Designing a minibinder for a Vulcanisaeta metalloprotease

This site on a matrixin family metalloprotease from Vulcanisaeta poses a mixed chemical problem. Its helices present leucine, valine and phenylalanine close to histidine, glutamate and arginine, so a binder has to cover greasy surface without stranding polar groups away from water or a partner.

Target sequence: MVFTKRLRGEQSLYHLRILKEVLHELGHSFGLDHCADPRCVMYFSNTIEDTDRKGPGYCQRCMARLRSLLR

Starting binder, 86 residues: SMSFMELFVKYFPDLAELLPDEDENAEEYAKEFKEEMKETGSIAKAFVKVIKRFKKKYGMSNLEAARAAFQALAVLIDELEEEEEQ

Modelled complex:
């Protein structure tokens, strides 16, 4: 798939970028907004550089909301 | 060298415990995910659309559909990497 190659760098970076994008959209799908915490996966991201800068996990607050929304 | 599922478990252990064991339908779910990827051109957009599809088509809950979508994505990533290595 040609478009997946644009996410490729090293194998780990490629998987991590996919994970971050997917988790960000999962959060939105279940009602989370953008988070102000720059380490949270729900932090604003427009570019690959934005995605690379933020952490891959939900912060504690967003995680608690997501667990509640997924029940 | 770390697989997609290994990264998921490493960074999201609390969410990972909510995922089911392997689903015998994971390959069928991956086929549906692949269809959405072809239509959208985006893994993230396809992920959201496939969740909606699974809820509608199979009557899945939010959690069940998210689990099925993650399983489908993991299968699809493995398939894409195998194709590129060949």

All structures and outcomes here are computed predictions, and none has been checked by experiment.

At the start, binder helix 1 lies against target H15, L16, I18 and L19. Helix 3 covers target E21, V22, E25 and L26, while helix 4 runs from target F30 and L70 to Q11 and R8. Each step is made on the baseline, the best design so far, and compared with it. Changes carry forward only if they improve on it.

Step 1 is S1->T/F12->Y/G41->F, and this variant is predicted to bind far worse. Binder F12, in a loop, originally rests against target L19, L23, P56 and G57, whereas S1 and G41 only graze the target. Burying a tyrosine hydroxyl there could be costly, as could replacing a loop glycine, but the variant cannot be placed reliably, so the cause stays open.

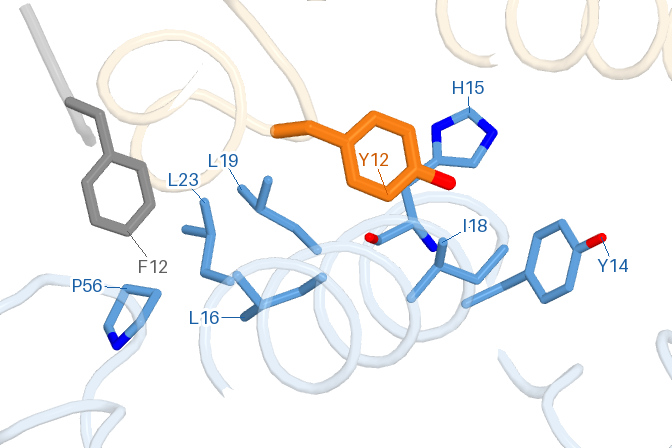
F12->Y laid onto the earlier pose, with the old side chain gray, the new one orange, and target residues including L19, L23 and P56 blue. Throughout, dashed lines are the polar contacts of just the one model drawn; only those that persist from model to model count as bonds in the text.

In step 2, G41->V/L63->W greatly destabilizes the modelled complex. Binder L63 in helix 4 had leaned on target L70, and again no dependable binding arrangement emerges. Tryptophan may be too bulky there, although this step and the previous one both remove binder G41, whose flexibility the loop may need.

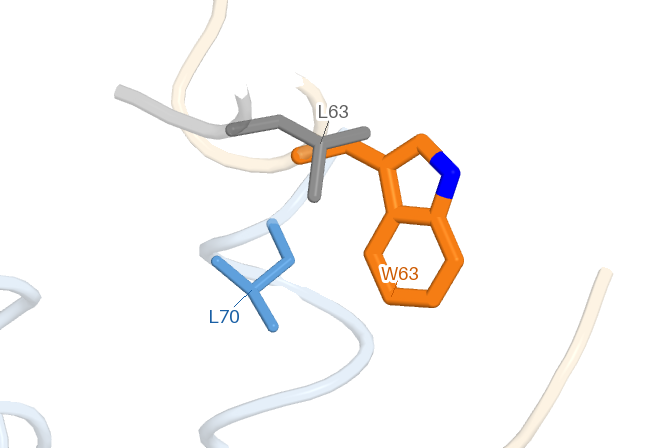
L63->W beside target L70.

Step 3 brings F8->K/L73->F, and the predicted grip loosens. Binder F8 in helix 1 had covered target L19, and L73 in helix 4 had covered target V22. Neither replacement keeps a stable contact, and binder E81 loses its hydrogen bonds to target Q11 and H15. Lysine is probably a poor match for this nonpolar surface, and a rigid ring may not fit where leucine does.

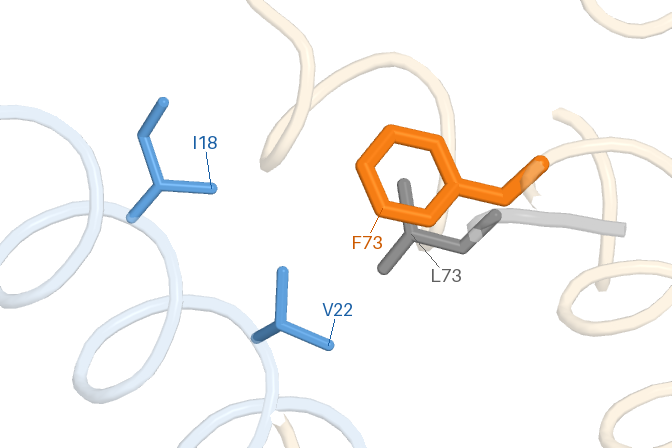
L73->F with target I18 and V22.

With I77->V/E81->D present in step 4, the binder's hold is expected to tighten. Both changes shorten side chains in helix 4. V77 still sits against target H15, and D81 hydrogen-bonds to that histidine, where E81 had bonded to target Q11 as well. The contacts show no obvious gain, though shorter side chains may be easier to order at the interface. This becomes the baseline.

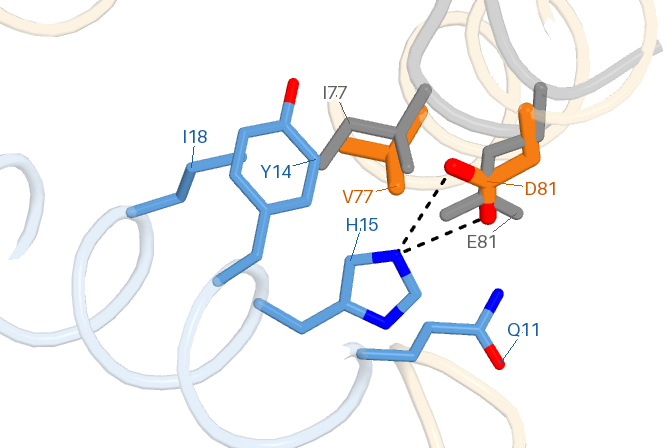
I77->V and E81->D with target Q11, Y14, H15 and I18.

Once N62->W/F70->Y is in the sequence at step 5, predicted affinity is much lower. Binder N62, in helix 4, had touched target F30 and L70 and hydrogen-bonded to the backbone of target L69. Tryptophan keeps that packing and adds target L26, but gives up the hydrogen bond. Binder Y70 loses the phenylalanine's contacts with target L19 and L23. More hydrophobic surface may be a poor trade for a well-placed polar bond.

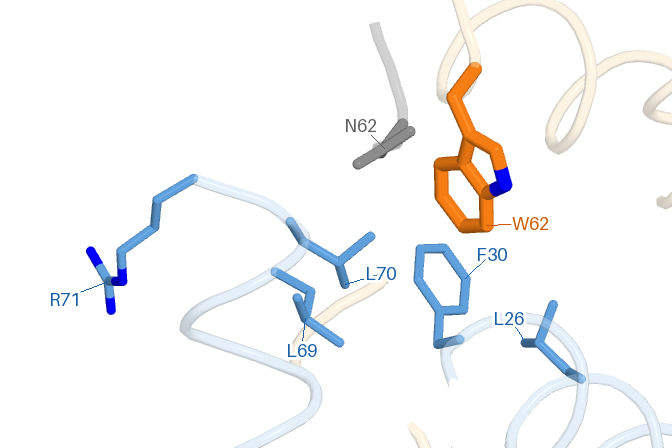
N62->W among target L26, F30, L69 and L70.

Step 6, the D14->Y/A66->N variant, is predicted to bind worse. Binder loop residue 14 keeps its contact with target M63 and, as tyrosine, also packs against and hydrogen-bonds to target R67. N66 in helix 4 reaches target F30, where alanine only brushed target L70. However, the binder shifts and loses contacts with target L16 and E25, which may outweigh the local gains.

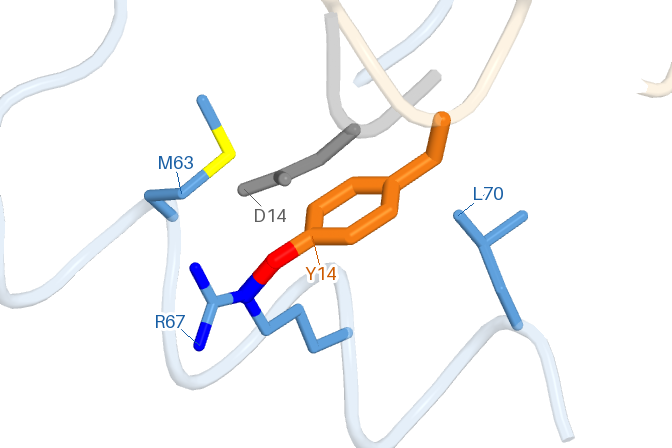
D14->Y with target M63, R67 and L70, the old binder laid onto the new pose.

In step 7, F4->H/L80->F loosens the computed grip sharply. Binder F4 in helix 1 had spanned target H15, I18 and L19, and histidine holds none of them steadily. Binder position 80 in helix 4 loses only a marginal touch on target Y14. The likelier cause is therefore the smaller, more polar ring at position 4.

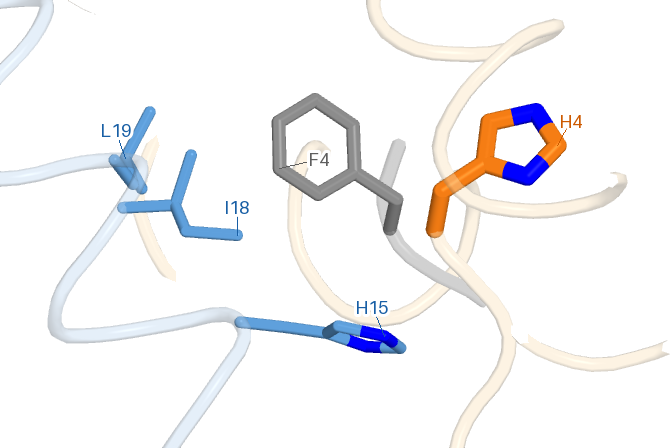
F4->H with target H15, I18 and L19.

With F8->M/A44->N/F47->W in step 8, the hold is expected to loosen. In helix 3, W47 adds target E25 to the phenylalanine's V22 and L26 contacts, and N44 hydrogen-bonds to target E25 but leaves E21. Meanwhile M8 merely skims target L19, where F8 covered L19 and L23, and binder V48 comes off target E25 and S29. Crowding in helix 3 and thinner packing in helix 1 could both contribute.

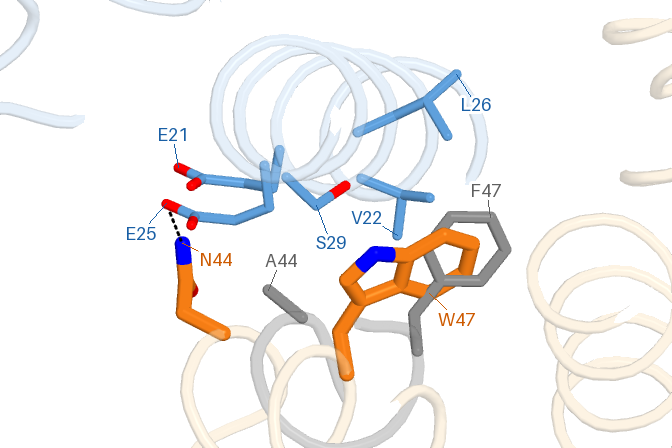
F47->W and A44->N with target E21, V22, E25, L26 and S29.

Once step 9 introduces D14->E/L19->S/F70->K, predicted affinity is higher. Binder E14 trades the aspartate's contact with target M63 for a salt bridge to target R67, plausibly because the extra methylene gives the charge enough reach. Binder loop position 19 has no lasting target contact before or after. K70 gives up the packing on target L19 and L23, while binder F12 loses target L23 and gains L70.

The salt bridge is an attractive explanation, but no variant isolates it. Binder F70 is evidently dispensable in this combination, which makes N62->W the stronger suspect in step 5. All three changes join the baseline.

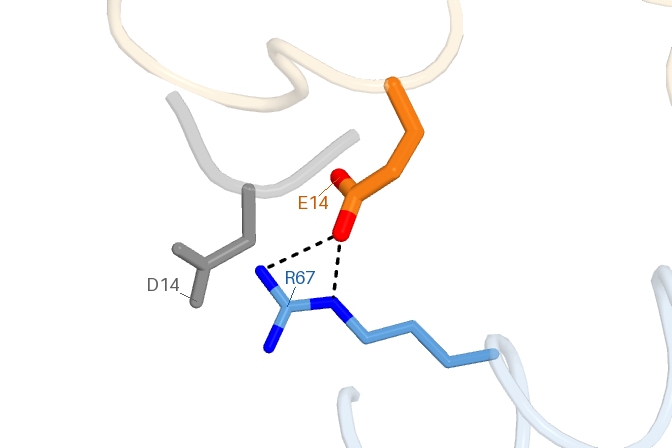
D14->E beside target R67, the old binder laid onto the new pose.

Step 10 gives the S3->V/A44->N variant, predicted to bind far worse. V3, just before helix 1, settles onto target H15, which serine only grazed. N44 keeps target E25 but again lets go of E21. Elsewhere, binder V48 leaves target S29 and binder N62 loses its bond to the target L69 backbone, suggesting that a larger residue at 44 disturbs how the helices sit.

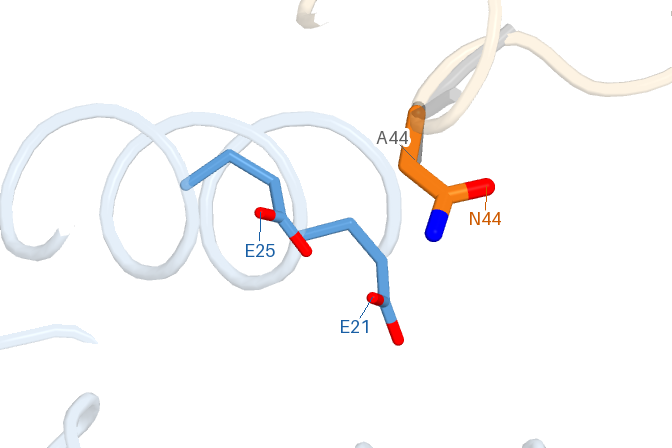
A44->N with target E21 and E25, the old binder laid onto the new pose.

In step 11, D81->N/E83->M destabilizes the modelled complex. In this baseline, binder D81 hydrogen-bonds to target Q11 and H15, whereas asparagine scarcely reaches Q11. Binder position 83, also in helix 4, stays off the target either way, and binder N62 and L73 lose contacts. Because asparagine is nearly the same size as aspartate, the carboxylate itself seems to matter.

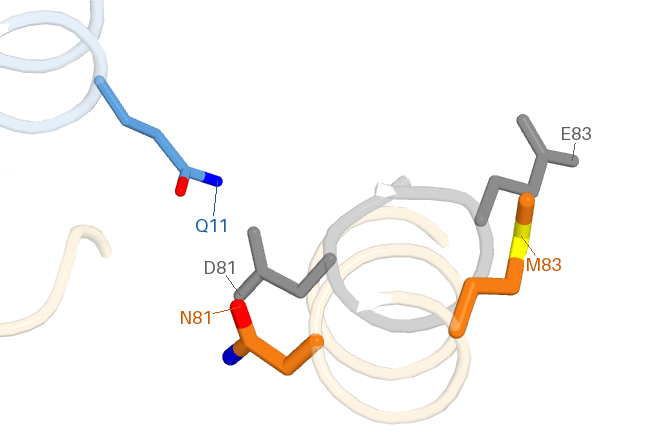
D81->N and E83->M with target Q11, the old binder laid onto the new pose.

Step 12 is K38->Y/A44->Y, and the predicted grip becomes much looser. Binder position 38 in helix 2 makes no stable target contact as either residue. Y44 lies against target E21 and V22, where alanine met E21 and E25. That modest swap hardly explains so large a drop, though a big ring may keep helix 3 from approaching closely.

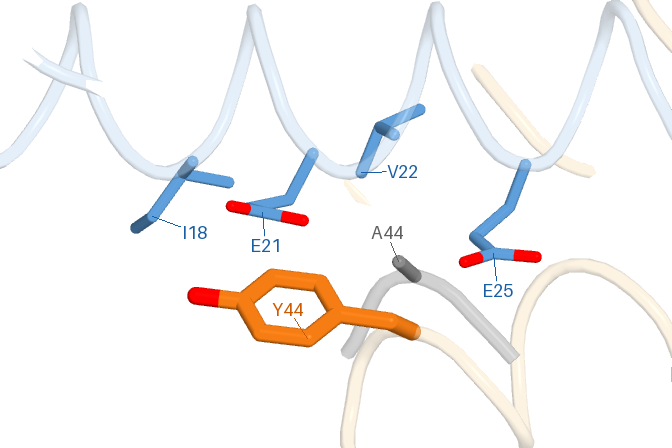
A44->Y with target I18, E21, V22 and E25.

With N62->Q/L80->R in step 13, the hold is expected to weaken greatly. Q62 hydrogen-bonds to target S29 and stays on F30, abandoning the asparagine's links to target L69 and L70. R80 loses leucine's faint touch on target Y14. The binder shifts, and its L7 comes off target H15 and L16. As in step 5, losing the backbone bond accompanies a large drop, so the amide's exact reach may count.

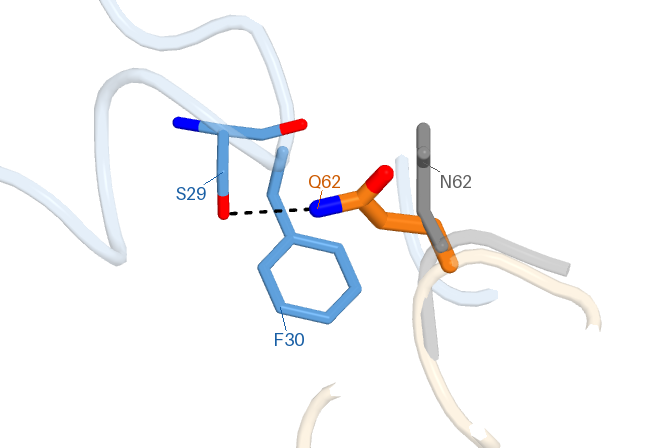
N62->Q with target S29 and F30, the old binder laid onto the new pose.

Once V9->E/F33->Y is added in step 14, computed affinity is higher. Neither original residue has a steady contact with the target. E9 in helix 1 still has none, and Y33 in helix 2 only brushes target V22. The gains appear elsewhere, as binder L7 meets target L19, binder F8 meets target V22, and binder K45 meets target E25. The effect is presumably indirect, perhaps through how the helices settle together. Both changes enter the baseline.

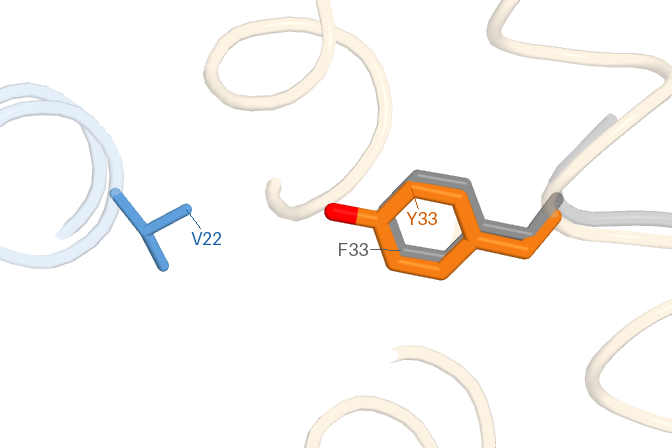
F33->Y near target V22.

Step 15, the F4->Y/V77->K variant, is predicted to bind far worse. Y4 keeps only a glancing contact with target I18, where phenylalanine covered H15, I18 and L19. K77 lies on target H15 as valine did, but the binder shifts and its L7 leaves target H15 and L16. Together with step 7, this suggests that position 4 tolerates polar rings poorly, although the lysine may share the blame.

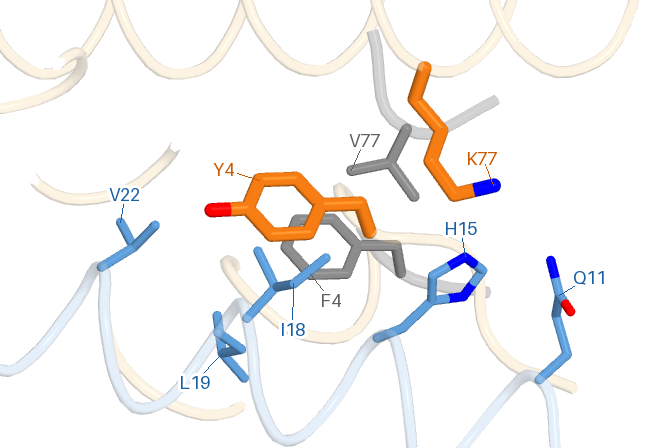
F4->Y and V77->K with target Q11, H15, I18, L19 and V22.

In step 16, A44->Y/D81->Y destabilizes the predicted complex. Y81 spreads over target R8, E10, Q11 and Y14 and forms hydrogen bonds involving the backbone, but drops the aspartate's bond to target H15. Binder D78 picks up bonds to target Q11 and H15. Y44 touches target E21 and E25, where alanine in this baseline meets E21 and V22, and binder L7 and K45 lose their gains from step 14. Extra contacts need not mean a better fit, and bulk at 44 is again a suspect.

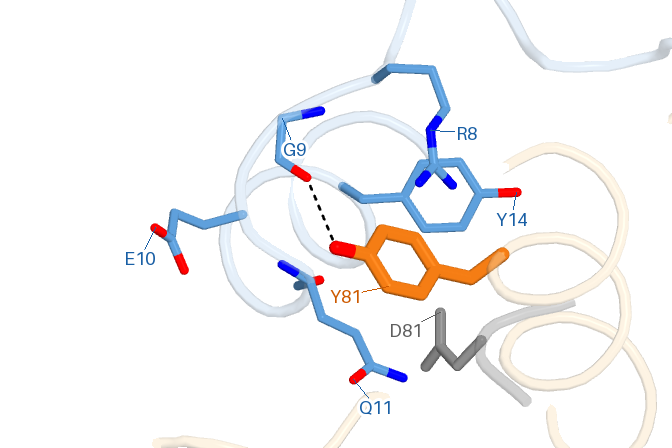
D81->Y with target R8, G9, E10, Q11 and Y14, the old binder laid onto the new pose.

Step 17 makes F8->Y/V48->A, and the modelled grip loosens greatly. Y8 stays on target L19 and L23 but loses V22, while A48 hardly reaches target E25 and S29, which valine had covered. Binder L7, Y11 and K45 also lose contacts. A hydroxyl on nonpolar surface and a gap under helix 3 are both plausible costs, and this step cannot separate them.

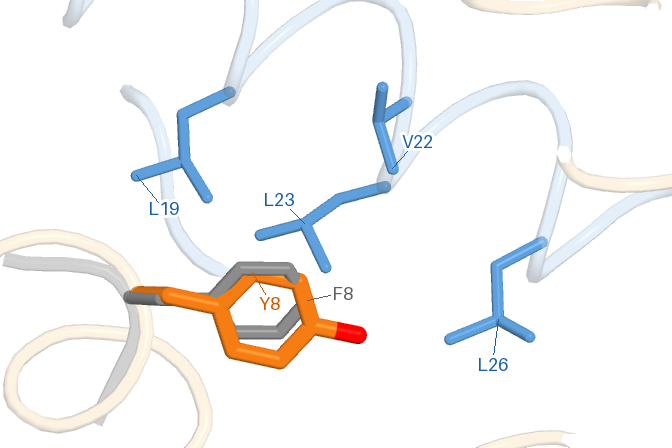
F8->Y with target L19, V22, L23 and L26.

The best design overall is the one from step 14, which carries V9->E/D14->E/L19->S/F33->Y/F70->K/I77->V/E81->D. It is predicted to bind far better than the start, and its interface is modelled with confidence.

Final sequence: SMSFMELFEKYFPELAELSPDEDENAEEYAKEYKEEMKETGSIAKAFVKVIKRFKKKYGMSNLEAARAAKQALAVLVDELDEEEEQ

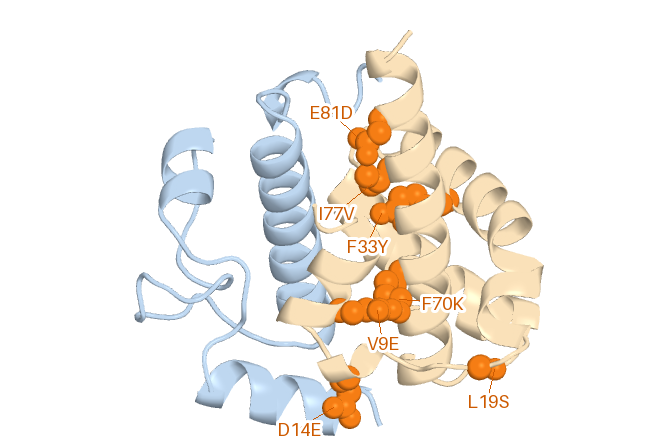
The whole final complex, with the target pale blue, the binder pale orange, and side chains that differ from the start as orange spheres.

For this target, the predictions favor a nonpolar center built on binder F4, F8 and F12, which together cover target H15, I18, L19, V22 and L23 and extend to M63, L66 and L70. Binder L7, Y11, F47, V48, L73 and V77 complete the packing, with a small alanine at 44 against target E21 and V22. Around that center they favor polar groups of suitable length and charge: binder E14 for target R67, binder N62 for the target L69 backbone, and binder D81 for target Q11 and H15. Binder E84 also pairs with target R8, though it is never varied.

The predictions disfavor variants that put hydroxyls or other polar groups on binder positions 4, 8 and 12, enlarge A44, shrink V48, replace G41 or N62, or remove the charge at 81. Since every step combines changes, these preferences are inferences, best supported where they recur: plain phenylalanine at 4 and 8, alanine at 44, asparagine at 62 and aspartate at 81.